# Side-Chain Recognition in a Minibinder for Spt5

The target was transcription elongation factor Spt5 from the TACK group.

Target sequence: MESQFFVVRTTGGQEENVAEFIYKNAIFNKKEIYSILHVPSQKGYLVIEAKNGQDVREAIAGVKHVKELVPGLLKLGDFDKLLIKKPAIAEFTIGEVVDIVMGPFKGMKAKITKIDLTKMEVTVMLLDAPYPLTLTVDASYLKPSKKG

Starting binder sequence: QPPRKRSLFYPPLRRYRRERRREGIDVEFVVERVEDEAGPYYRLLGYEDGELFITQYFFSEEAAEEELAELQ

The predicted pose of the binder on its target:
Amino acid sequence: MESQFFVVRTTGGQEENVAEFIYKNAIFNKKEIYSILHVPSQKGYLVIEAKNGQDVREAIAGVKHVKELVPGLLKLGDFDKLLIKKPAIAEFTIGEVVDIVMGPFKGMKAKITKIDLTKMEVTVMLLDAPYPLTLTVDASYLKPSKKG
Amino acid sequence: QPPRKRSLFYPPLRRYRRERRREGIDVEFVVERVEDEAGPYYRLLGYEDGELFITQYFFSEEAAEEELAELQ
């Protein structure tokens, strides 16, 4: 029998407390909860790996700060999306061609040469300039070129 | 022999680590035992460049260590 993945919505900032109480309830009531997952970047949510939804409903019953059991199941392939913080800069890779959408070079294409995730800045080389020009800009100045 | 007790979260976590390492970002996992009135529980903690990005709770040390081993 495969594991199922359930999403529980909680009060933000209470995720770890809720996880602990679900752990205790599962032990006490002998429910088949396999693991509980907290992704700090996803405030107010926990993912529960369990045999079935009934065991999850019983494990969360009466637990303070549980707001709802989100309808439906999380597909494991969709879990990757929860791990990825989606600031604009996270979409860029070195060597990628991007469009400049702000500033004096708006409308030009550029190639990424460096990414600084600490400062949230991207260094690019203009492709349309008559001589090599390198710019370091806030990631919000750039948009990925269209790719399916 | 009990049925499967091991979590199935390790495959996406392994993919995530692989992708982040290709980007030059260190990803490390450790298992922590936490004492509690109801008995100890186990947390797998994932860090990327020293910042916590995931906590996974396990009901046995064996399950947590098996998950860690799959992530090495």
């Amino acid at each position: 029998m495969e594991s199922q993945f359930f999403v529980v919505r909680t009060t933000g900032g209470q995720e770890e407390n809720v996880a602990e109480f679900i752990y205790k309830n599962a032990i006490f009531n002998k429910k088949e909860i396999y693991s509980i997952l907290h992704v700090p970047s996803q405030k107010g949510y926990l993912v529960i790996e369990a045999k079935n939804g009934q065991d999850v409903r019983e494990a969360i019953a009466g637990v303070k700060h549980v707001k709802e059991l989100v309808p439906g199941l999380l597909k494991l392939g969709d879990f990757d999306k929860l791990l990825i913080k989606k600031p604009a800069i996270a979409e860029f890779t070195i060597g990628e061609v991007v469009d400049i959408v702000m500033g004096p070079f708006k409308g030009m294409k550029a190639k990424i040469t460096k990414i600084d995730l600490t400062k949230m800045e991207v260094t690019v080389m203009l492709l349309d300039a008559p001589y090599p020009l390198t710019l370091t800009v806030d990631a919000s100045y750039l948009k990925p070129s269209k790719k399916g | 022999q009990p049925p499967r007790k091991r979590s199935l979260f390790y495959p996406p976590l392994r993919r995530y680590r692989r992708e982040r390492r290709r980007e030059g970002i260190d990803v490390e996992f450790v298992v922590e035992r936490v004492e509690d009135e109801a008995g100890p529980y186990y947390r797998l903690l994932g860090y990327e460049d020293g910042e916590l990005f995931i906590t996974q709770y396990f009901f046995s040390e064996e399950a947590a260590e098996e998950e860690l081993a799959e992530l090495q």

All structures were computed rather than measured, as was every verdict on whether a mutation strengthened, weakened or preserved binding.

## 1. Y57H

Y57H left predicted binding level with the starting design, which remained the running best. In the binder's third strand, Y57 had rested against target A19 and I36 while forming a backbone hydrogen bond with I36. The smaller, more polar histidine kept that bond but gave up the packing. Binder Y41 also left target E20, while binder T55 gained a hydrogen bond and packing with target E16. The preserved strand pairing and these new contacts may have offset the losses.

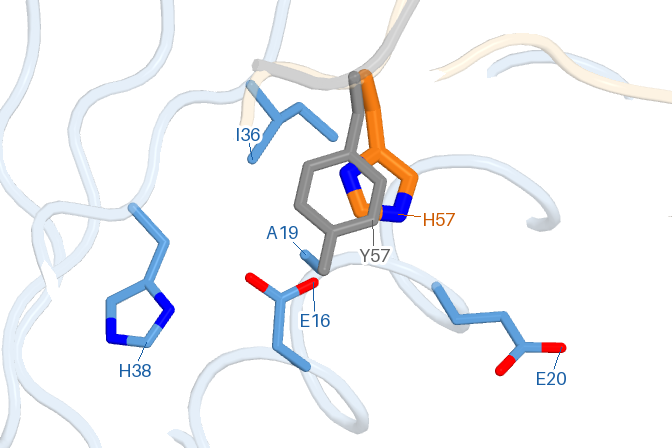
Y57H near target E16, A19, E20, I36 and H38, with the old side chain in gray, the new one in orange and target residues in blue. In every panel, a dashed line is a polar contact in that particular model; the text goes by what most predictions agree on, which may be fewer bonds.

## 2. L8I and I54A

Predicted binding with L8I and I54A worsened, and neither was kept. Binder L8, in the loop before the first helix, had touched target S3 and hydrogen-bonded through its backbone to target E49. Isoleucine lost both contacts and lay against target F5, L76 and F79 instead. In the third strand, alanine gave up the packing of I54 against target L37 and V39. Binder L13 also lost target F79, and binder R20 came near the like charge of target K85. The decline could not be assigned to either mutation alone.

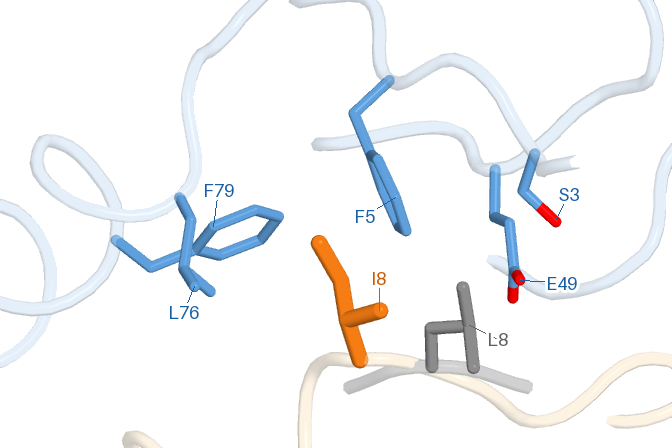
L8I with target S3, F5, E49, L76 and F79.

## 3. I54R

When I54R was tried, computed binding dropped, and the mutant was set aside. Arginine still touched target L37 but not V39. Binder S7 and L8 lost their hydrogen bonds to target E49, which formed a salt bridge with binder R4 instead, and binder P12 left target F79. A long, charged side chain probably fitted poorly beside this nonpolar patch, unsettling contacts some distance away.

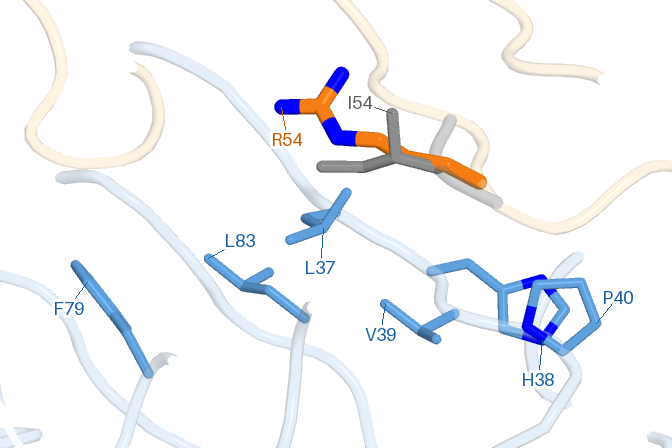
I54R with target L37, H38, V39, P40, F79 and L83.

## 4. L13M and A38Y

Introduced together, L13M and A38Y gave a predicted affinity that was essentially conserved, so the running best stood. In the binder's first helix, L13 had reached target F79 and L83, whereas methionine reached only F79. At binder loop position 38, tyrosine leaned on target K24 just as alanine had. The larger ring found no additional partner, although the pairing of mutations left their separate effects unknown.

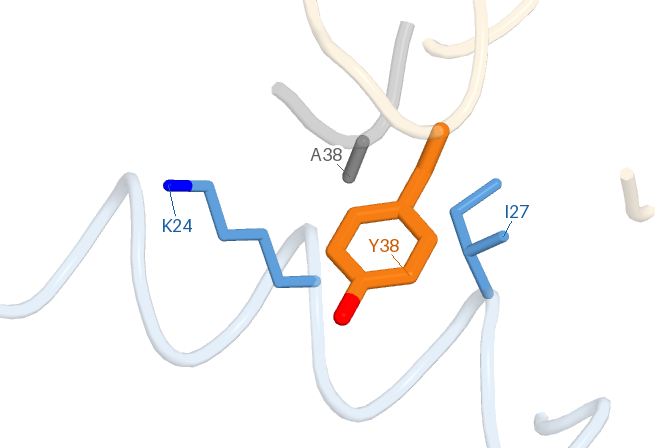
A38Y with target K24 and I27.

## 5. F9L and F58I

Following F9L and F58I, the modelled complex showed improved binding, and this mutant became the running best. Binder F9, in the first helix, had sat among target F5, L37, V47, L76 and F79. Leucine retained F5, L37 and F79, suiting the same hydrophobic surface with less bulk. In the third strand, F58 had lain against target S35, while isoleucine only grazed Y34 and S35. Binder Y41 also lost its packing with target E20. A thinner set of contacts did not explain the gain, and neither mutation could be credited separately.

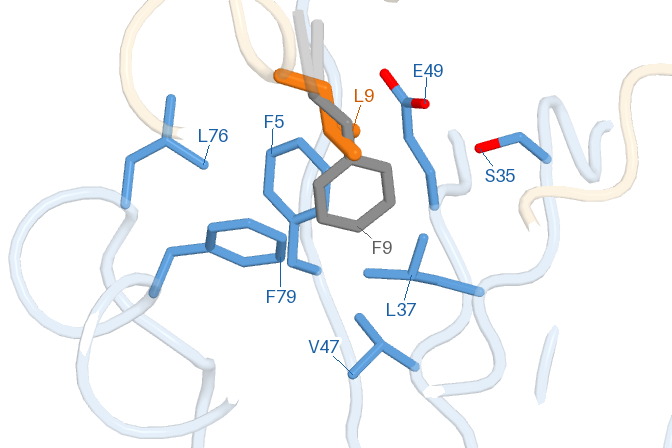
F9L with target F5, S35, L37, V47, E49, L76 and F79.

## 6. L8I

With L8I in place, the binder was predicted to match the running best, and leucine was retained. Both isomers touched target S3 and F5. Isoleucine added a backbone hydrogen bond to target E49, while binder I54 lost its packing against target L37. The exposed end of this hydrophobic site appeared to accept either side-chain shape.

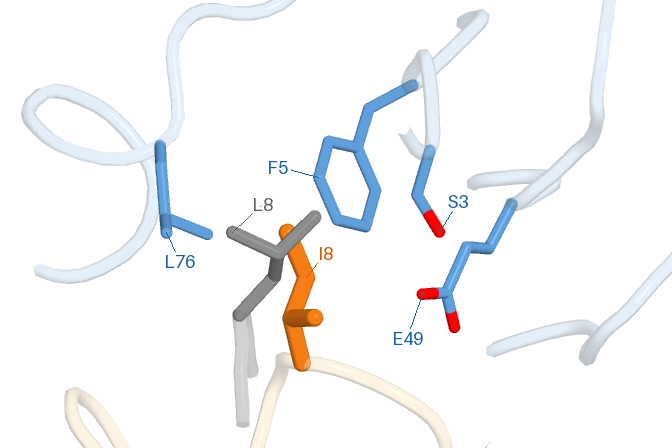
L8I with target S3, F5, E49 and L76.

## 7. I54A

I54A raised predicted binding over the running best and was carried forward with F9L and F58I. Isoleucine had pressed against target L37 and V39, whereas alanine merely brushed L37, H38 and P40. Elsewhere, binder L13 gained packing with target L83, and binder F59 with target Y34. Removing bulk may have let the surrounding surfaces settle together, a reading consistent with the poor result for arginine. The same alanine had been part of the weaker second mutant, so its value apparently depended on the accompanying residues.

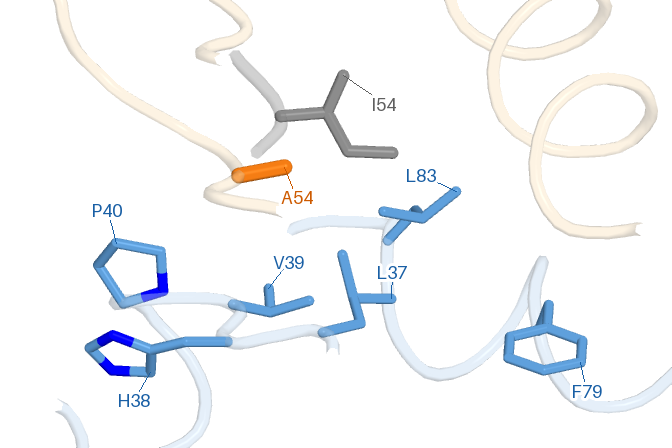
I54A with target L37, H38, V39, P40, F79 and L83.

## 8. A38G

Binding with A38G was predicted to worsen, and alanine stayed. Binder A38 had lightly touched Y23, K24 and I27 on a target helix; glycine retained only a glancing contact with Y23. The backbone hydrogen bond from binder P40 to target Y23 disappeared, as did packing between binder F53 and target L83, though binder R15 gained packing with target D80. Glycine allows more backbone freedom and may have loosened this loop. That would also fit the earlier tolerance of tyrosine here.

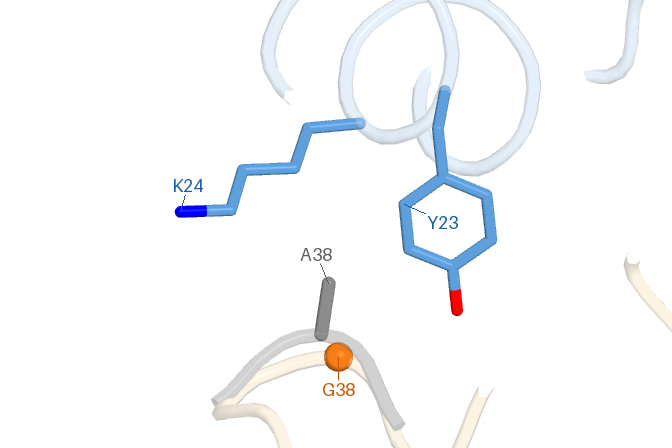
A38G with target Y23 and K24.

## 9. L8I

When L8I was tried on the running best that now included I54A, computed binding held steady, and the mutation was not adopted. Leucine had offered only its backbone hydrogen bond to target E49. Isoleucine kept this and added packing against target S3 and F5. Binder D36 gained contact with target Y23, while binder F59 lost target Y34. The extra packing at position 8 brought no evident net benefit.

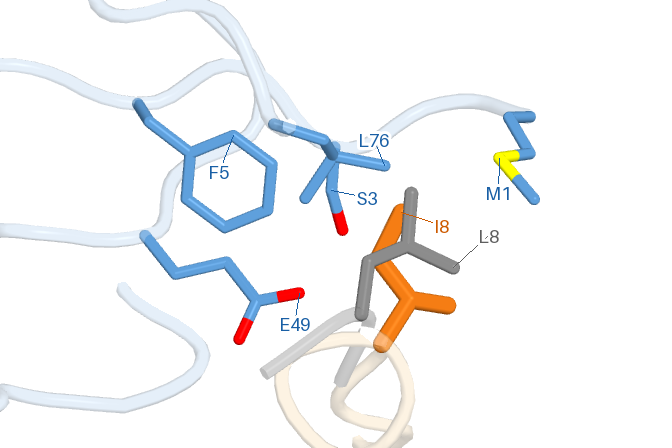
L8I with target M1, S3, F5, E49 and L76.

## 10. R4Y

Introduced into the binder, R4Y gave an improved predicted affinity and produced a new running best. Neither arginine nor tyrosine made a lasting target contact from this position in the N-terminal loop. The differences lay in another loop, where binder D36 gained packing with target Y23 and binder A38 with target K24 and I27. Binder F59 meanwhile lost target Y34. Any benefit was presumably indirect, and the contacts did not reveal how it arose.

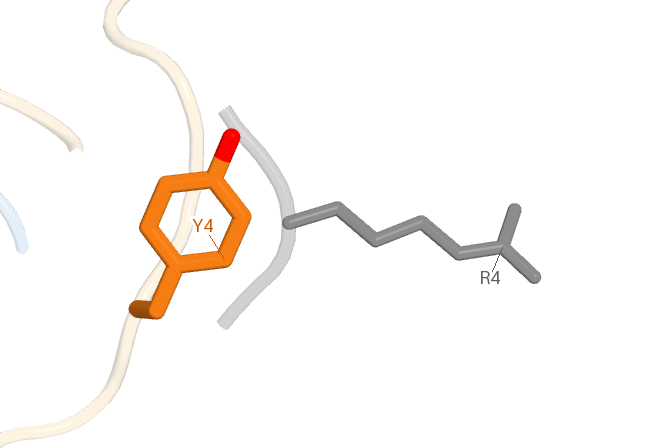
R4Y, with the old binder laid onto the new pose and no target residue close enough to be drawn.

## 11. L52K

Following L52K, the modelled complex showed essentially unchanged binding, so the running best was kept. Binder L52, in the third strand, had only skimmed target P40. Lysine formed a salt bridge with target E16, but the bridge between binder E48 and target K85 was lost. One ion pair may simply have replaced another, and exposed pairs often yield little because water already solvates their charges well.

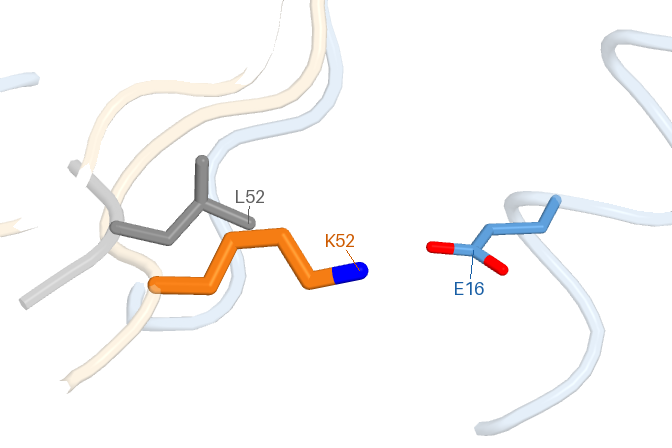
L52K with target E16.

## 12. Q56L

With Q56L in place, the binder was predicted to underperform the running best, and glutamine was retained. Binder Q56 lay in the paired third strand, where it both touched and hydrogen-bonded to target S35. Leucine, whose side chain cannot hydrogen-bond, lay against target L37 instead, and binder L52 gained packing with target P40. The added nonpolar contact apparently did not make up for depriving the serine of its polar partner.

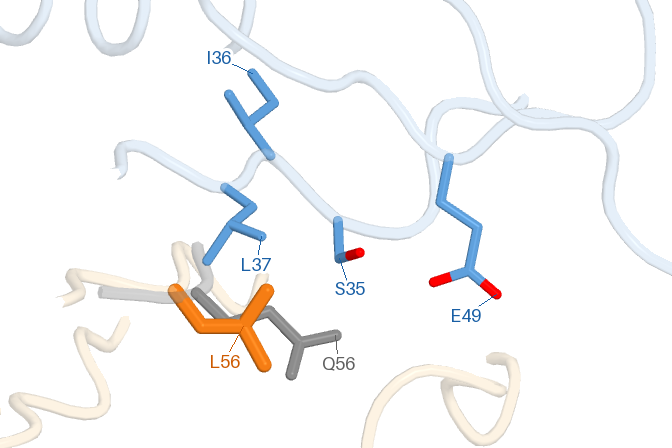
Q56L with target S35, I36, L37 and E49.

## 13. D49E

D49E left predicted binding about the same as the running best and was not kept. Neither acidic side chain at this binder loop position engaged the target consistently. Neighboring binder E48 lost its salt bridge to target K85 without an evident penalty, suggesting that this ion pair contributed little.

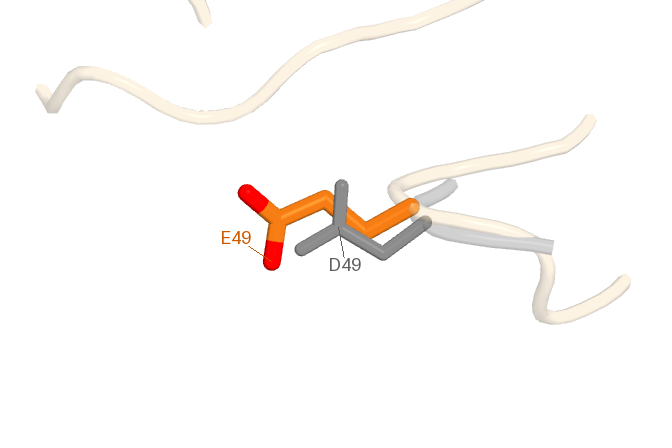
D49E, with no target residue close enough to be drawn.

## 14. L8I and Q56L

Predicted binding with L8I and Q56L worsened sharply, and the running best stood. At binder position 8, isoleucine kept the contact with target F5 and the backbone bond to E49 but lost L76. L56 again exchanged target S35 for L37. Binder K5 lost its hydrogen bond to the backbone of target M1, and binder A38 left target K24. New packing of binder L52 with target P40 and binder F59 with target S35 did not compensate. L8I had been neutral alone in earlier backgrounds, but here it seemed to compound the cost of Q56L.

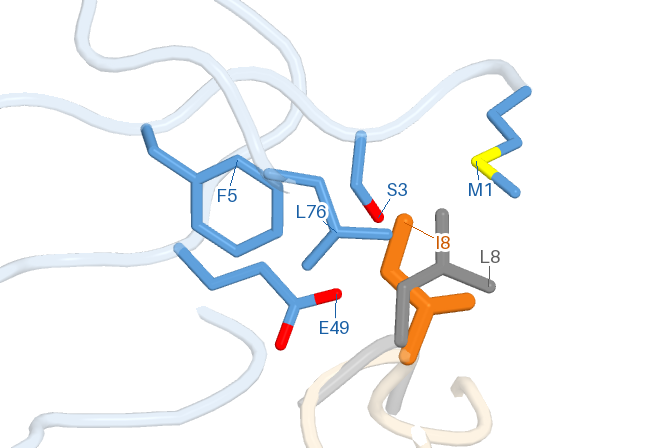
L8I with target M1, S3, F5, E49 and L76.

## 15. L52K and Q56L

When L52K and Q56L were tried together, computed binding fell steeply, and both were discarded. Binder K52 again bridged to target E16, and binder L56 again traded target S35 for L37. Binder S7 picked up a hydrogen bond to S35, evidently an inadequate replacement. Binder A38 lost target K24, and binder E48 lost target K85. The pair fared worse than either single mutant, so a mutation that was neutral alone could not be assumed harmless in combination.

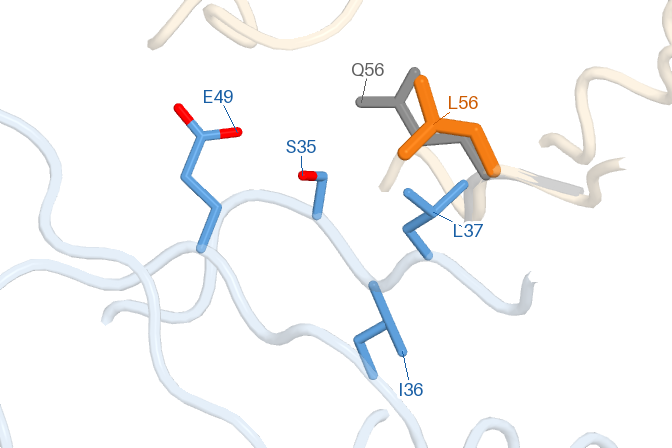
Q56L with target S35, I36, L37 and E49.

## 16. V34R and Q56L

Together, V34R and Q56L gave a compromised predicted affinity, leaving the running best unchanged. Binder V34, in the first strand, had made no steady target contact, whereas arginine formed a salt bridge with target E20. Binder L8, D36 and L52 gained packing with target S3, K24 and P40, respectively. Yet L56 once more abandoned target S35 for L37. That lost hydrogen bond, common to every Q56L mutant, was the likeliest cause of the decline.

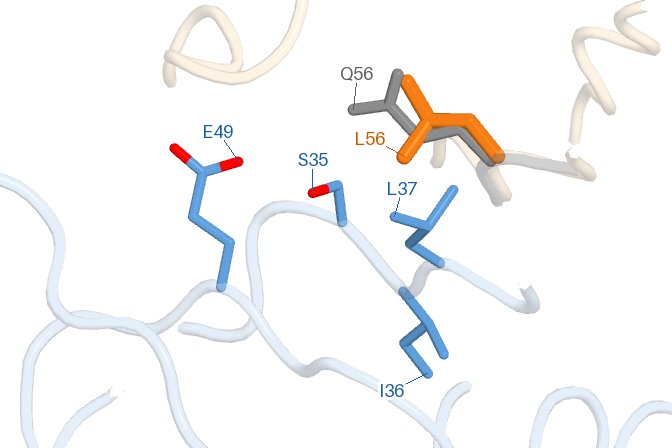
Q56L with target S35, I36, L37 and E49.

## 17. L9V

Following L9V, the modelled complex showed severely impaired binding, and leucine was kept. From the first helix, binder L9 had reached target F5, L37 and F79; valine reached only F79. Binder A38 also left target K24, despite a new salt bridge from binder E37 to that lysine and renewed packing of binder F59 with target Y34. Valine is shorter and less favorable in helices than leucine or phenylalanine, and it probably left this hydrophobic site underfilled.

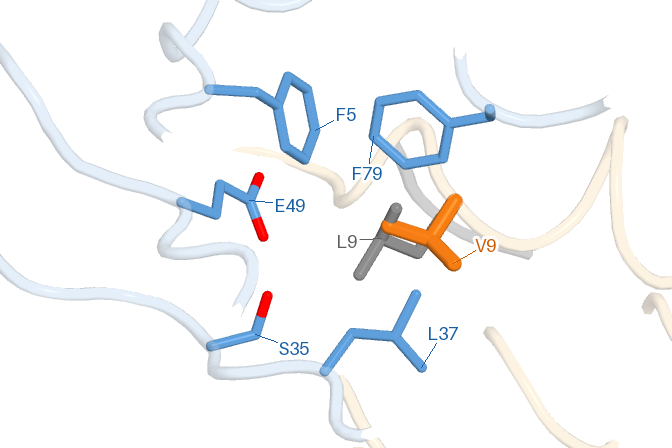
L9V with target F5, S35, L37, E49 and F79.

## The resulting design

The best design overall was the tenth mutant, carrying R4Y, F9L, I54A and F58I. It was predicted to bind far better than the starting design, and its interface was modelled with confidence.

Final binder sequence: QPPYKRSLLYPPLRRYRRERRREGIDVEFVVERVEDEAGPYYRLLGYEDGELFATQYIFSEEAAEEELAELQ

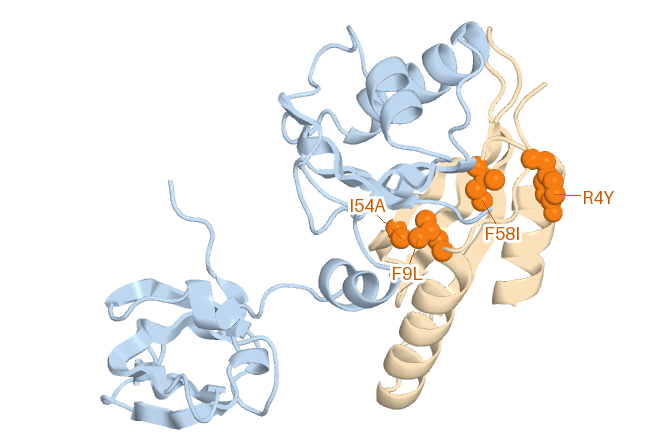
The whole final complex, with the target in pale blue, the binder in pale orange and side chains that differ from the start as orange spheres.

## What Spt5 asked of a binder

The predictions favored a binder strand paired with the target's own, with binder T55 and Y57 making backbone hydrogen bonds to target H38 and I36. Between them, position 56 did best as glutamine, a polar partner for target S35. Position 54 favored a small alanine once F9L and F58I were present.

On the hydrophobic surface formed by target F5, L37 and F79, the predictions favored a nonpolar residue with at least leucine's reach at binder position 9. Binder L8, P12, L13, Y16 and F53 extended this packing across target L76, F79 and L83. At the target helix bearing Y23, K24 and I27, alanine sufficed at binder position 38, supported by D36, P40, Y41 and F59. Tyrosine was preferred to arginine at binder position 4, for reasons that remained unclear.

Among binder substitutions, the predictions disfavored valine at 9, glycine at 38, arginine at 54 and leucine at 56. Additional salt bridges to target E16 or E20 brought no evident gain, and more contacts did not reliably mean stronger predicted binding.